Our starting design was an antibody Fv modelled against a family 2 glycosyltransferase from Xanthomonas oryzae. The structures and binding effects we'll see all came from prediction, with no laboratory measurement.

The target sequence: MDRPRILHCITVYNGRAFVPPAIESALRLDQQEAQIDVLVLDDASPEPGWSEELSAFCKERGVMYYCTPRNLGIPRNVSLGMLTAVKRGYDYVVISNSDVLYPET

The starting design: VH: EVQLQQSGAELVRAGSSVKMSCKASGYDDEFININWVKQRPGQGLEWIGYIFTEFGDTKYNEKFKGKTTLTVDKSSSTAYMQLRSLTSEDSAVYFCARNDPFTSQNGFDYWGQGTTLTVSS VL: DISMTQGTSSLSARLGDRVTISCRASQDIKNFLNWYQQKPDGTVSLLIYYANKLHSGVPSRFSGSGSGTDYSLTISTLEQEDIATYFCQQDYSYPWTFGGGTKLEIK

Predicted starting complex, target first:
């Protein structure tokens, strides 16, 4: 039987200082007992060039990335994360904002 | 797998509007972006914009923002593009093409067959 | 806007030849570069994404290379069915933009 599939959604609005560490912390989570996919939900961050920079950062690390075409707010991005987990057959969803750091093990 | 079926050729008068369609079918037709691309005869391709089918959220190339309106009917999995105030510069083949919103930078992996628009004076 | 330049608009080659098509971006696009094939009947399909990733179902004779501002599409052994126009496209920064195309013919 396959390991349970977890979708870990990280919501982003600007946060250049906090977002990369949060993503890398999420990627370090132990996957022996679960398959974890990371999805970054960028709520149309207004900082010039940041969304392009962030999408490249995610691409290099195998992290899924979606930038809304305009600011839709945290509740809408949380709803998108939950709906994505249901529609794509994940067993669990974790939703966090970009200022959370995880233990390495 | 997604298939995109576009509406038939259109011949319309300058100054009028036209609305063309792109019907998505196949697996996972709910969480996709439908992009629209213009190709004039003997010319390259221009990206017009996309619509995210789940929520109807749109993004436009600024060049087309006053010219075009993108909509979707989620119940029929059909995206629409309306072009207004038509001129001869709008005569072109228009493609719809999809990408996955979460791997949106993996190119347009499915394309419709194109809709030819001819604008007459 | 990022402009994409394909310096050759038309190219003739023989069956079996190795063919290379060039594409240049006006700025670094971080390998966010796709290649499309448009057959003479007008149908368009994806060949390569992210500079060098082969799309599912595309023959292995197609490959992509390059980085920064300079990218290439290579057909290792040209076949009759490869008669088409080839477009590069950047998806790094909006608006997404295409090159002018390179029409490939058999001589």

Numbering runs sequentially along each chain. Binder residues are labelled heavy or light, and all others are the target's.

The heavy loops covered a hydrophobic patch around Y66, L80 and T84, with acidic side chains meeting R70, R76, K87 and R88 at its rim. The light chain lay along the helix bearing E52, A56 and K59. Each step mutated the best design so far, the parent.

## Step 1: heavy D57G and heavy K59R

In CDR-H2, heavy D57 lay against P69 and formed salt bridges with R70 and R76, while heavy K59 grazed P69. So here's the deal: this variant was predicted to bind far worse. No reliable pose emerged, so losing the carboxylate is only a plausible explanation.

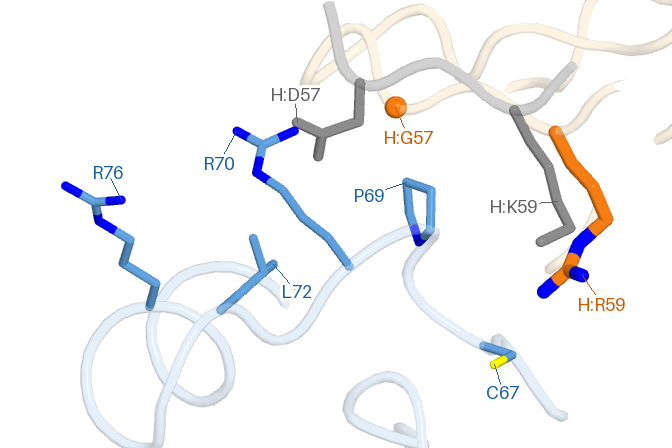
Heavy D57G and heavy K59R near P69, R70 and R76, with old side chains gray, new ones orange and target residues blue. Only one of the repeated predictions is pictured each time, with dashes for its possible hydrogen bonds; the text counts only contacts that most of the models share.

## Step 2: heavy D57E, heavy Q105M and heavy N106Y

Heavy D57 bridged its two arginines, and in CDR-H3, heavy Q105 and heavy N106 hydrogen-bonded to target K59. After these mutations, the modelled hold was looser than the parent's. The glutamate kept P69 and R70 but missed R76, and both bonds to target K59 vanished. Either loss could have mattered.

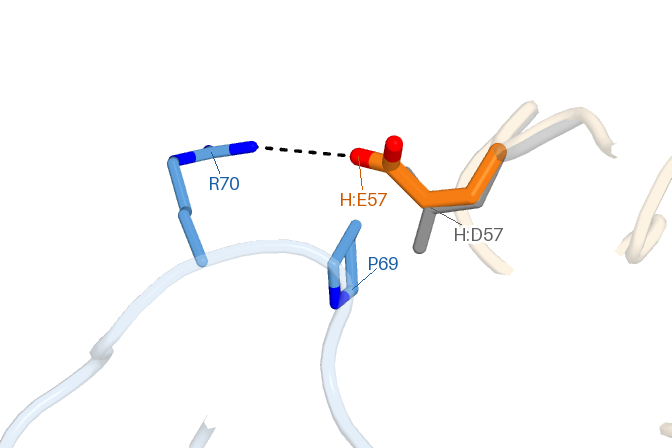
Heavy D57E beside P69 and R70, with the old binder laid onto the new pose.

## Step 3: heavy D57L and light Y50V

This step replaced the same aspartate, along with light Y50, which rested on target K59. Predicted affinity decreased. The valine still touched that lysine and the leucine met P69 and L72, but a hydrocarbon probably could not make up for the salt bridges.

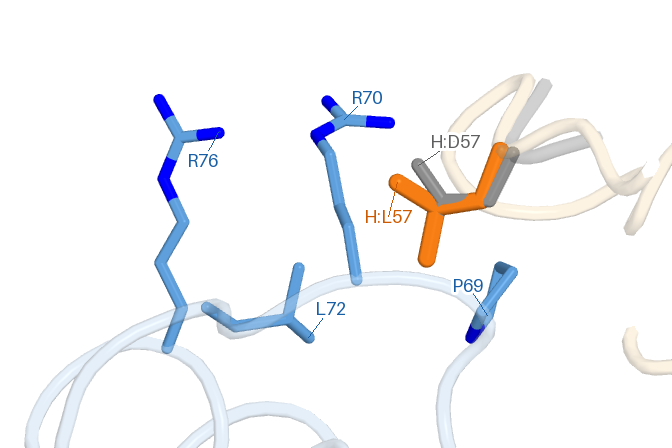
Heavy D57L among P69, R70, L72 and R76.

## Step 4: heavy F31L and light K30R

Heavy F31, in CDR-H1, sat on L80, L83, T84 and K87; light K30 had no lasting contact. For this variant, computed affinity was higher, and it became the parent.

The leucine packed against T84, K87 and R88, with a backbone hydrogen bond to R88, and nearby heavy D29 gained a salt bridge to R88. Light R30 reached A56 and paired with E60. Better charge pairing at either end may explain the gain.

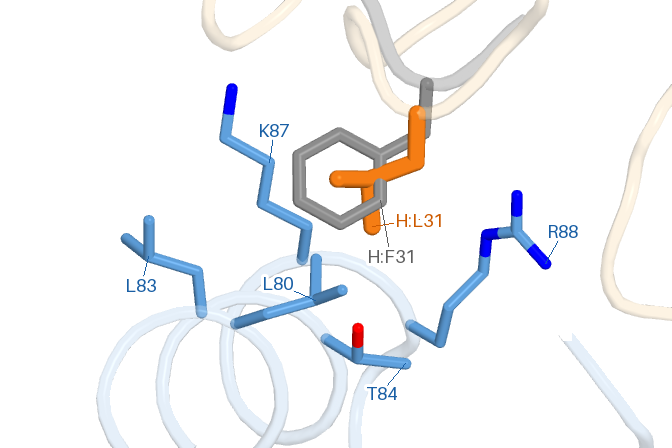
Heavy F31L against L80, L83, T84, K87 and R88.

## Step 5: heavy Y50Q and light Y92V

Heavy Y50 only brushed the stretch from Y66 to P69, and light Y92 leaned on E52. The prediction flagged this pair as much looser than the parent. Neither replacement held a contact, the pose shifted, and heavy D29 lost K87 and R88. The tyrosines may have helped seat the binder.

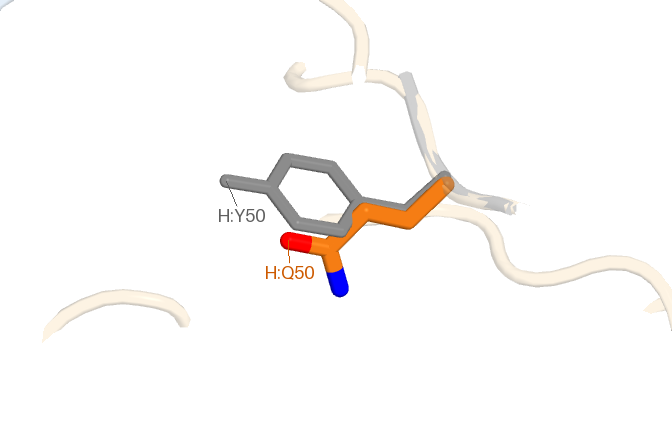
Heavy Y50Q, with the old binder laid onto the new pose and no target residue close enough to draw.

## Step 6: heavy Q105Y and light F32S

Heavy Q105 by now just skimmed S55, target K59 and Y65, while light F32 covered S55, A56 and target K59. Here the model said the variant bound better, and we carried both mutations forward.

Target K59 now had the tyrosine against it, a hydrogen bond from the serine and a salt bridge with light D91, though it lost heavy N106. That arrangement likely suited a lysine, with a ring for its hydrocarbon stem and oxygens for its charged tip.

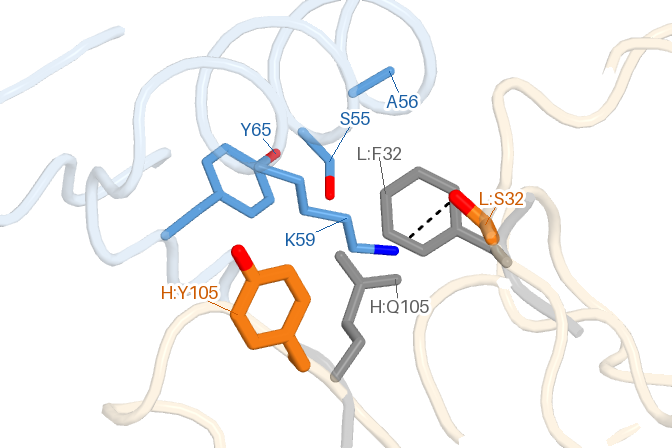
Light F32S and heavy Q105Y around S55, A56, target K59 and Y65.

## Step 7: heavy D29Y and heavy D57E

Heavy D29 touched K87 and paired with R88; heavy D57 touched P69 and paired with R76. With both replaced, the binder was expected to hold less tightly. The tyrosine found no stable partner, and the glutamate again took R70 without R76. Losing acid pairings at the basic rim probably hurt.

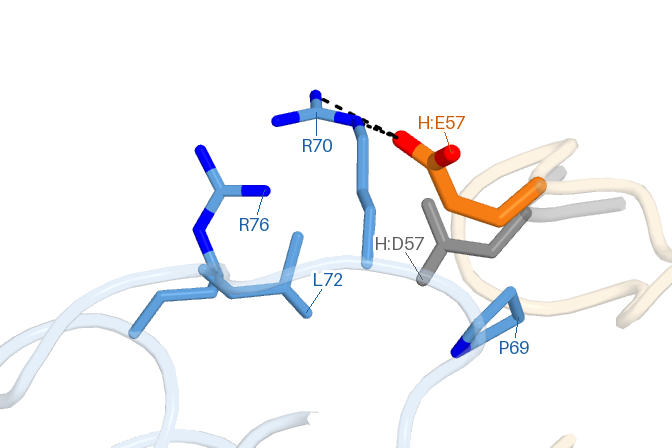
Heavy D57E near P69, R70, L72 and R76.

## Step 8: heavy L31W, heavy P101L and heavy N106E

Heavy L31 engaged T84, K87 and R88, heavy P101 sat on Y66, and heavy N106 hardly reached target K59. Modelled affinity fell sharply. The tryptophan traded R88 for L83, the leucine kept Y66, and the glutamate made no steady contact. Added bulk, or losing the proline's rigidity, may have disturbed the fit.

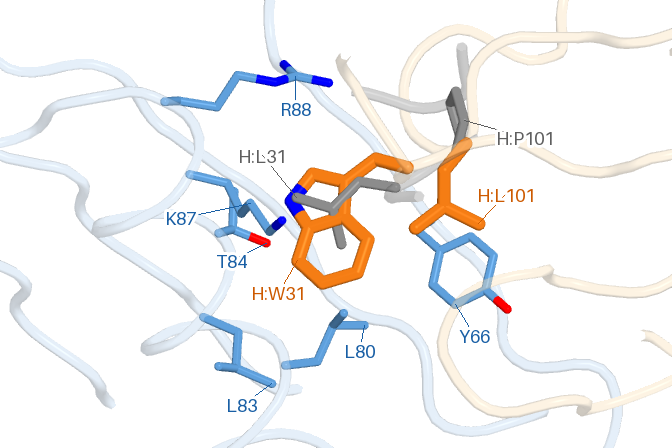
Heavy L31W and heavy P101L near Y66, L83, T84, K87 and R88.

## Step 9: heavy E54T, heavy Y105T and heavy N106R

Heavy E54 lay on L83 and bridged to K87, heavy Y105 packed against target K59, and heavy N106 grazed it. This variant's predicted affinity was lower. Heavy T54 scarcely met L83, heavy T105 kept its contact, and the arginine found none. The lost bridge, together with heavy D29 leaving R88, may have been responsible.

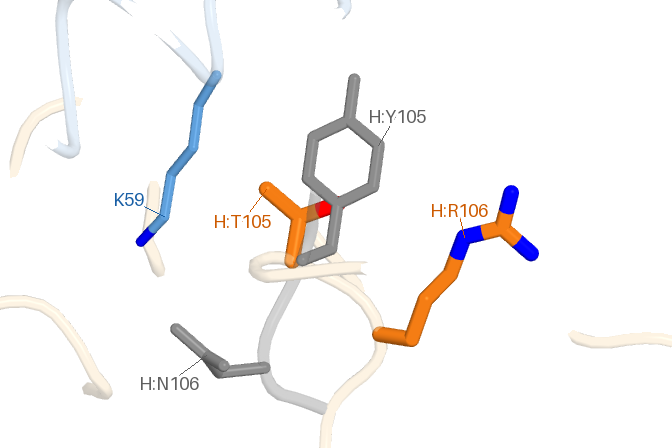
Heavy Y105T and heavy N106R beside target K59.

## Step 10: heavy Y50R and light Y50N

The heavy tyrosine skimmed C67 and P69, and the light one supported target K59. The model flagged the pair as looser. The arginine had no lasting partner, the asparagine only brushed the lysine, and heavy D29 lost its contacts. Reduced aromatic packing was a possible cause.

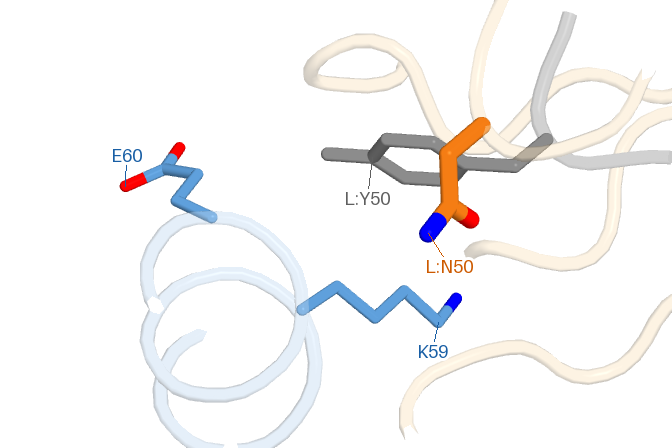
Light Y50N near target K59 and E60.

## Step 11: heavy F52M and heavy F102Q

Both rings sat on the hydrophobic patch, heavy F52 on Y66 and L80, and heavy F102 on L39, Y66, L80 and T84. The upshot was worse predicted binding. Methionine added P69 and L72, but glutamine kept only T84, suggesting that a polar amide suited this greasy spot poorly.

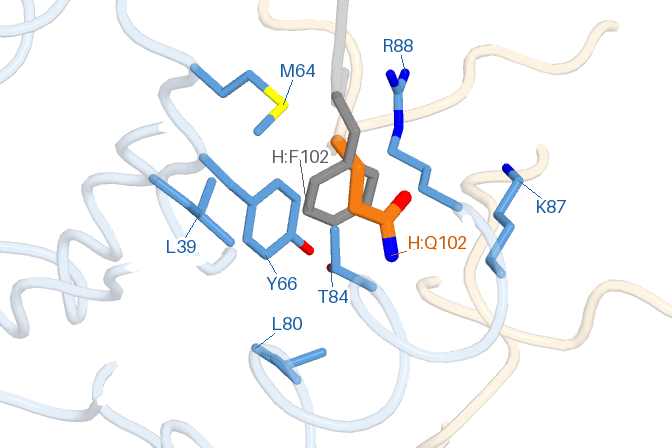
Heavy F102Q near L39, Y66, L80 and T84.

## Step 12: heavy N99Y, heavy S104K and light H55Q

Heavy N99 and light H55 had no steady contacts, and heavy S104 grazed target K59 and G62 through M64. Afterwards, the computed grip was tighter, and this became the parent.

The lysine packed on G62, the tyrosine brushed target K59, and the glutamine stayed clear. Elsewhere, heavy N33 hydrogen-bonded to Y66, heavy Y50 met P69 and heavy F55 met L72, while light S32 lost its bond. The benefit may have been indirect, and no single mutation could be credited.

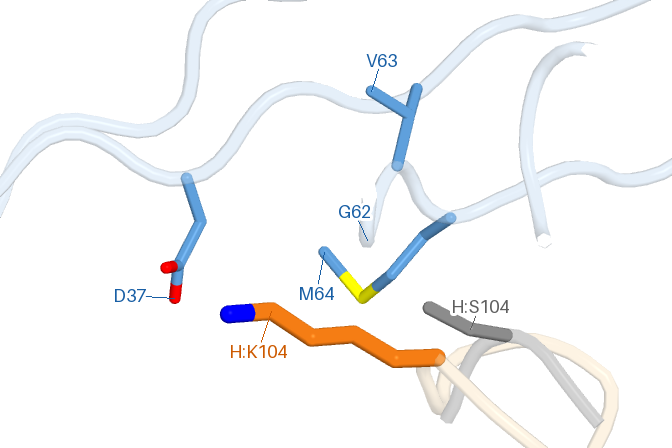
Heavy S104K near D37, G62, V63 and M64.

## Step 13: heavy E30D, heavy E54L and heavy F102L

Heavy E30 now had no stable partner, heavy E54 held L83 and K87, and heavy F102 occupied the patch. Predicted affinity was roughly maintained, and we kept the parent. Heavy L54 retained L83 while heavy D30 took over the K87 bridge, perhaps compensating. Heavy L102 kept L39, Y66 and T84 and added a backbone bond to R88.

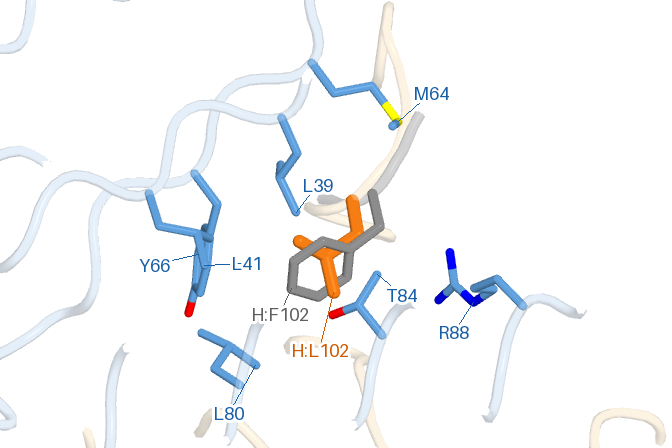
Heavy F102L among L39, Y66, L80, T84 and R88.

## Step 14: heavy F102P and heavy Y105F

Heavy F102 still covered the patch, and heavy Y105 both packed on target K59 and hydrogen-bonded to its backbone. Against the parent, computed affinity came out lower. Proline made the same contacts as leucine had, while phenylalanine kept the packing without the bond. The missing hydroxyl or a constrained loop could explain it.

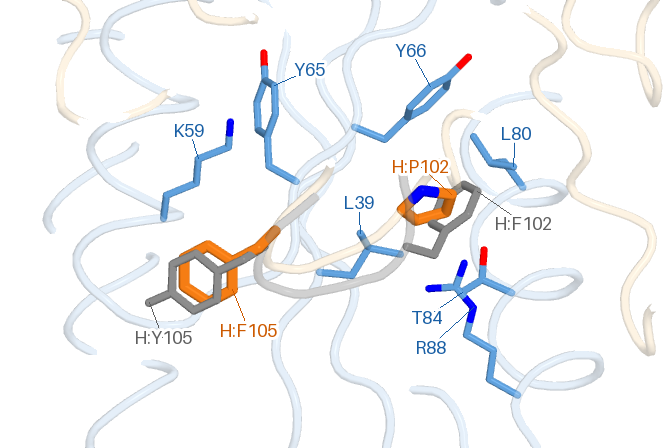
Heavy F102P and heavy Y105F near L39, target K59, Y66, T84 and R88.

## Step 15: heavy E54T, heavy D100E and light S93L

Heavy E54 met L83 and K87, heavy D100 paired with R88, and light S93 hydrogen-bonded to E52. The prediction marked this variant as looser. The glutamate kept R88, but the threonine lost K87, the leucine could only pack on E52, and heavy D29 let go. Those polar losses likely added up.

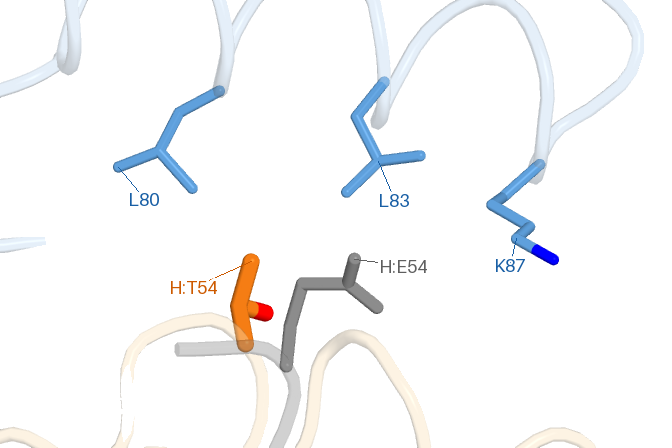
Heavy E54T near L80, L83 and K87.

## What this target wants

The best design came from step 12, with a confidently modelled interface and predicted binding far better than the start. It carried heavy F31L, N99Y, S104K and Q105Y, plus light K30R, F32S and H55Q.

Its sequence: VH: EVQLQQSGAELVRAGSSVKMSCKASGYDDELININWVKQRPGQGLEWIGYIFTEFGDTKYNEKFKGKTTLTVDKSSSTAYMQLRSLTSEDSAVYFCARYDPFTKYNGFDYWGQGTTLTVSS VL: DISMTQGTSSLSARLGDRVTISCRASQDIRNSLNWYQQKPDGTVSLLIYYANKLQSGVPSRFSGSGSGTDYSLTISTLEQEDIATYFCQQDYSYPWTFGGGTKLEIK

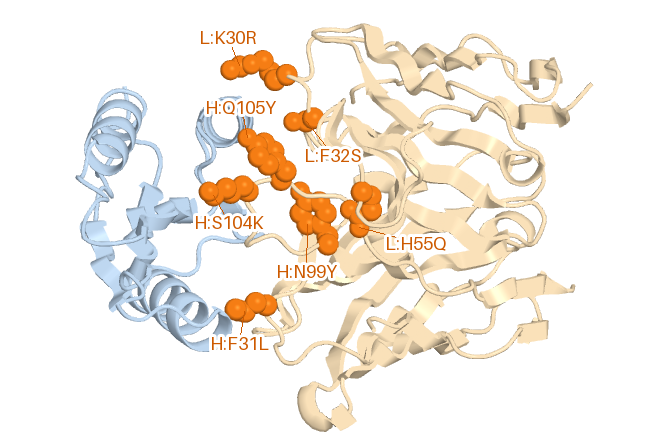
The final complex, with the target pale blue, the binder pale orange and side chains that differ from the start as orange spheres.

Mutations always came in groups, so lessons about single positions remain inferences. The predictions favored a hydrophobic core, with heavy F52, F55, P101 and F102 covering Y66, L80 and their neighbours, and leucine apparently tolerated at heavy 102. At the basic rim, they favored acids at heavy 29, 54 and 100 facing K87 and R88, with leucine at heavy 31. Aspartate was preferred at heavy 57, although its salt bridges were absent from the final model.

Along the other helix, the predictions favored heavy Y105 and light Y50 around target K59, light R30 against E53 and E60, and light Y92 and S93 at E52. They argued against a polar residue at heavy 102, replacing either chain's Y50, and removing a rim acid without another to take its place.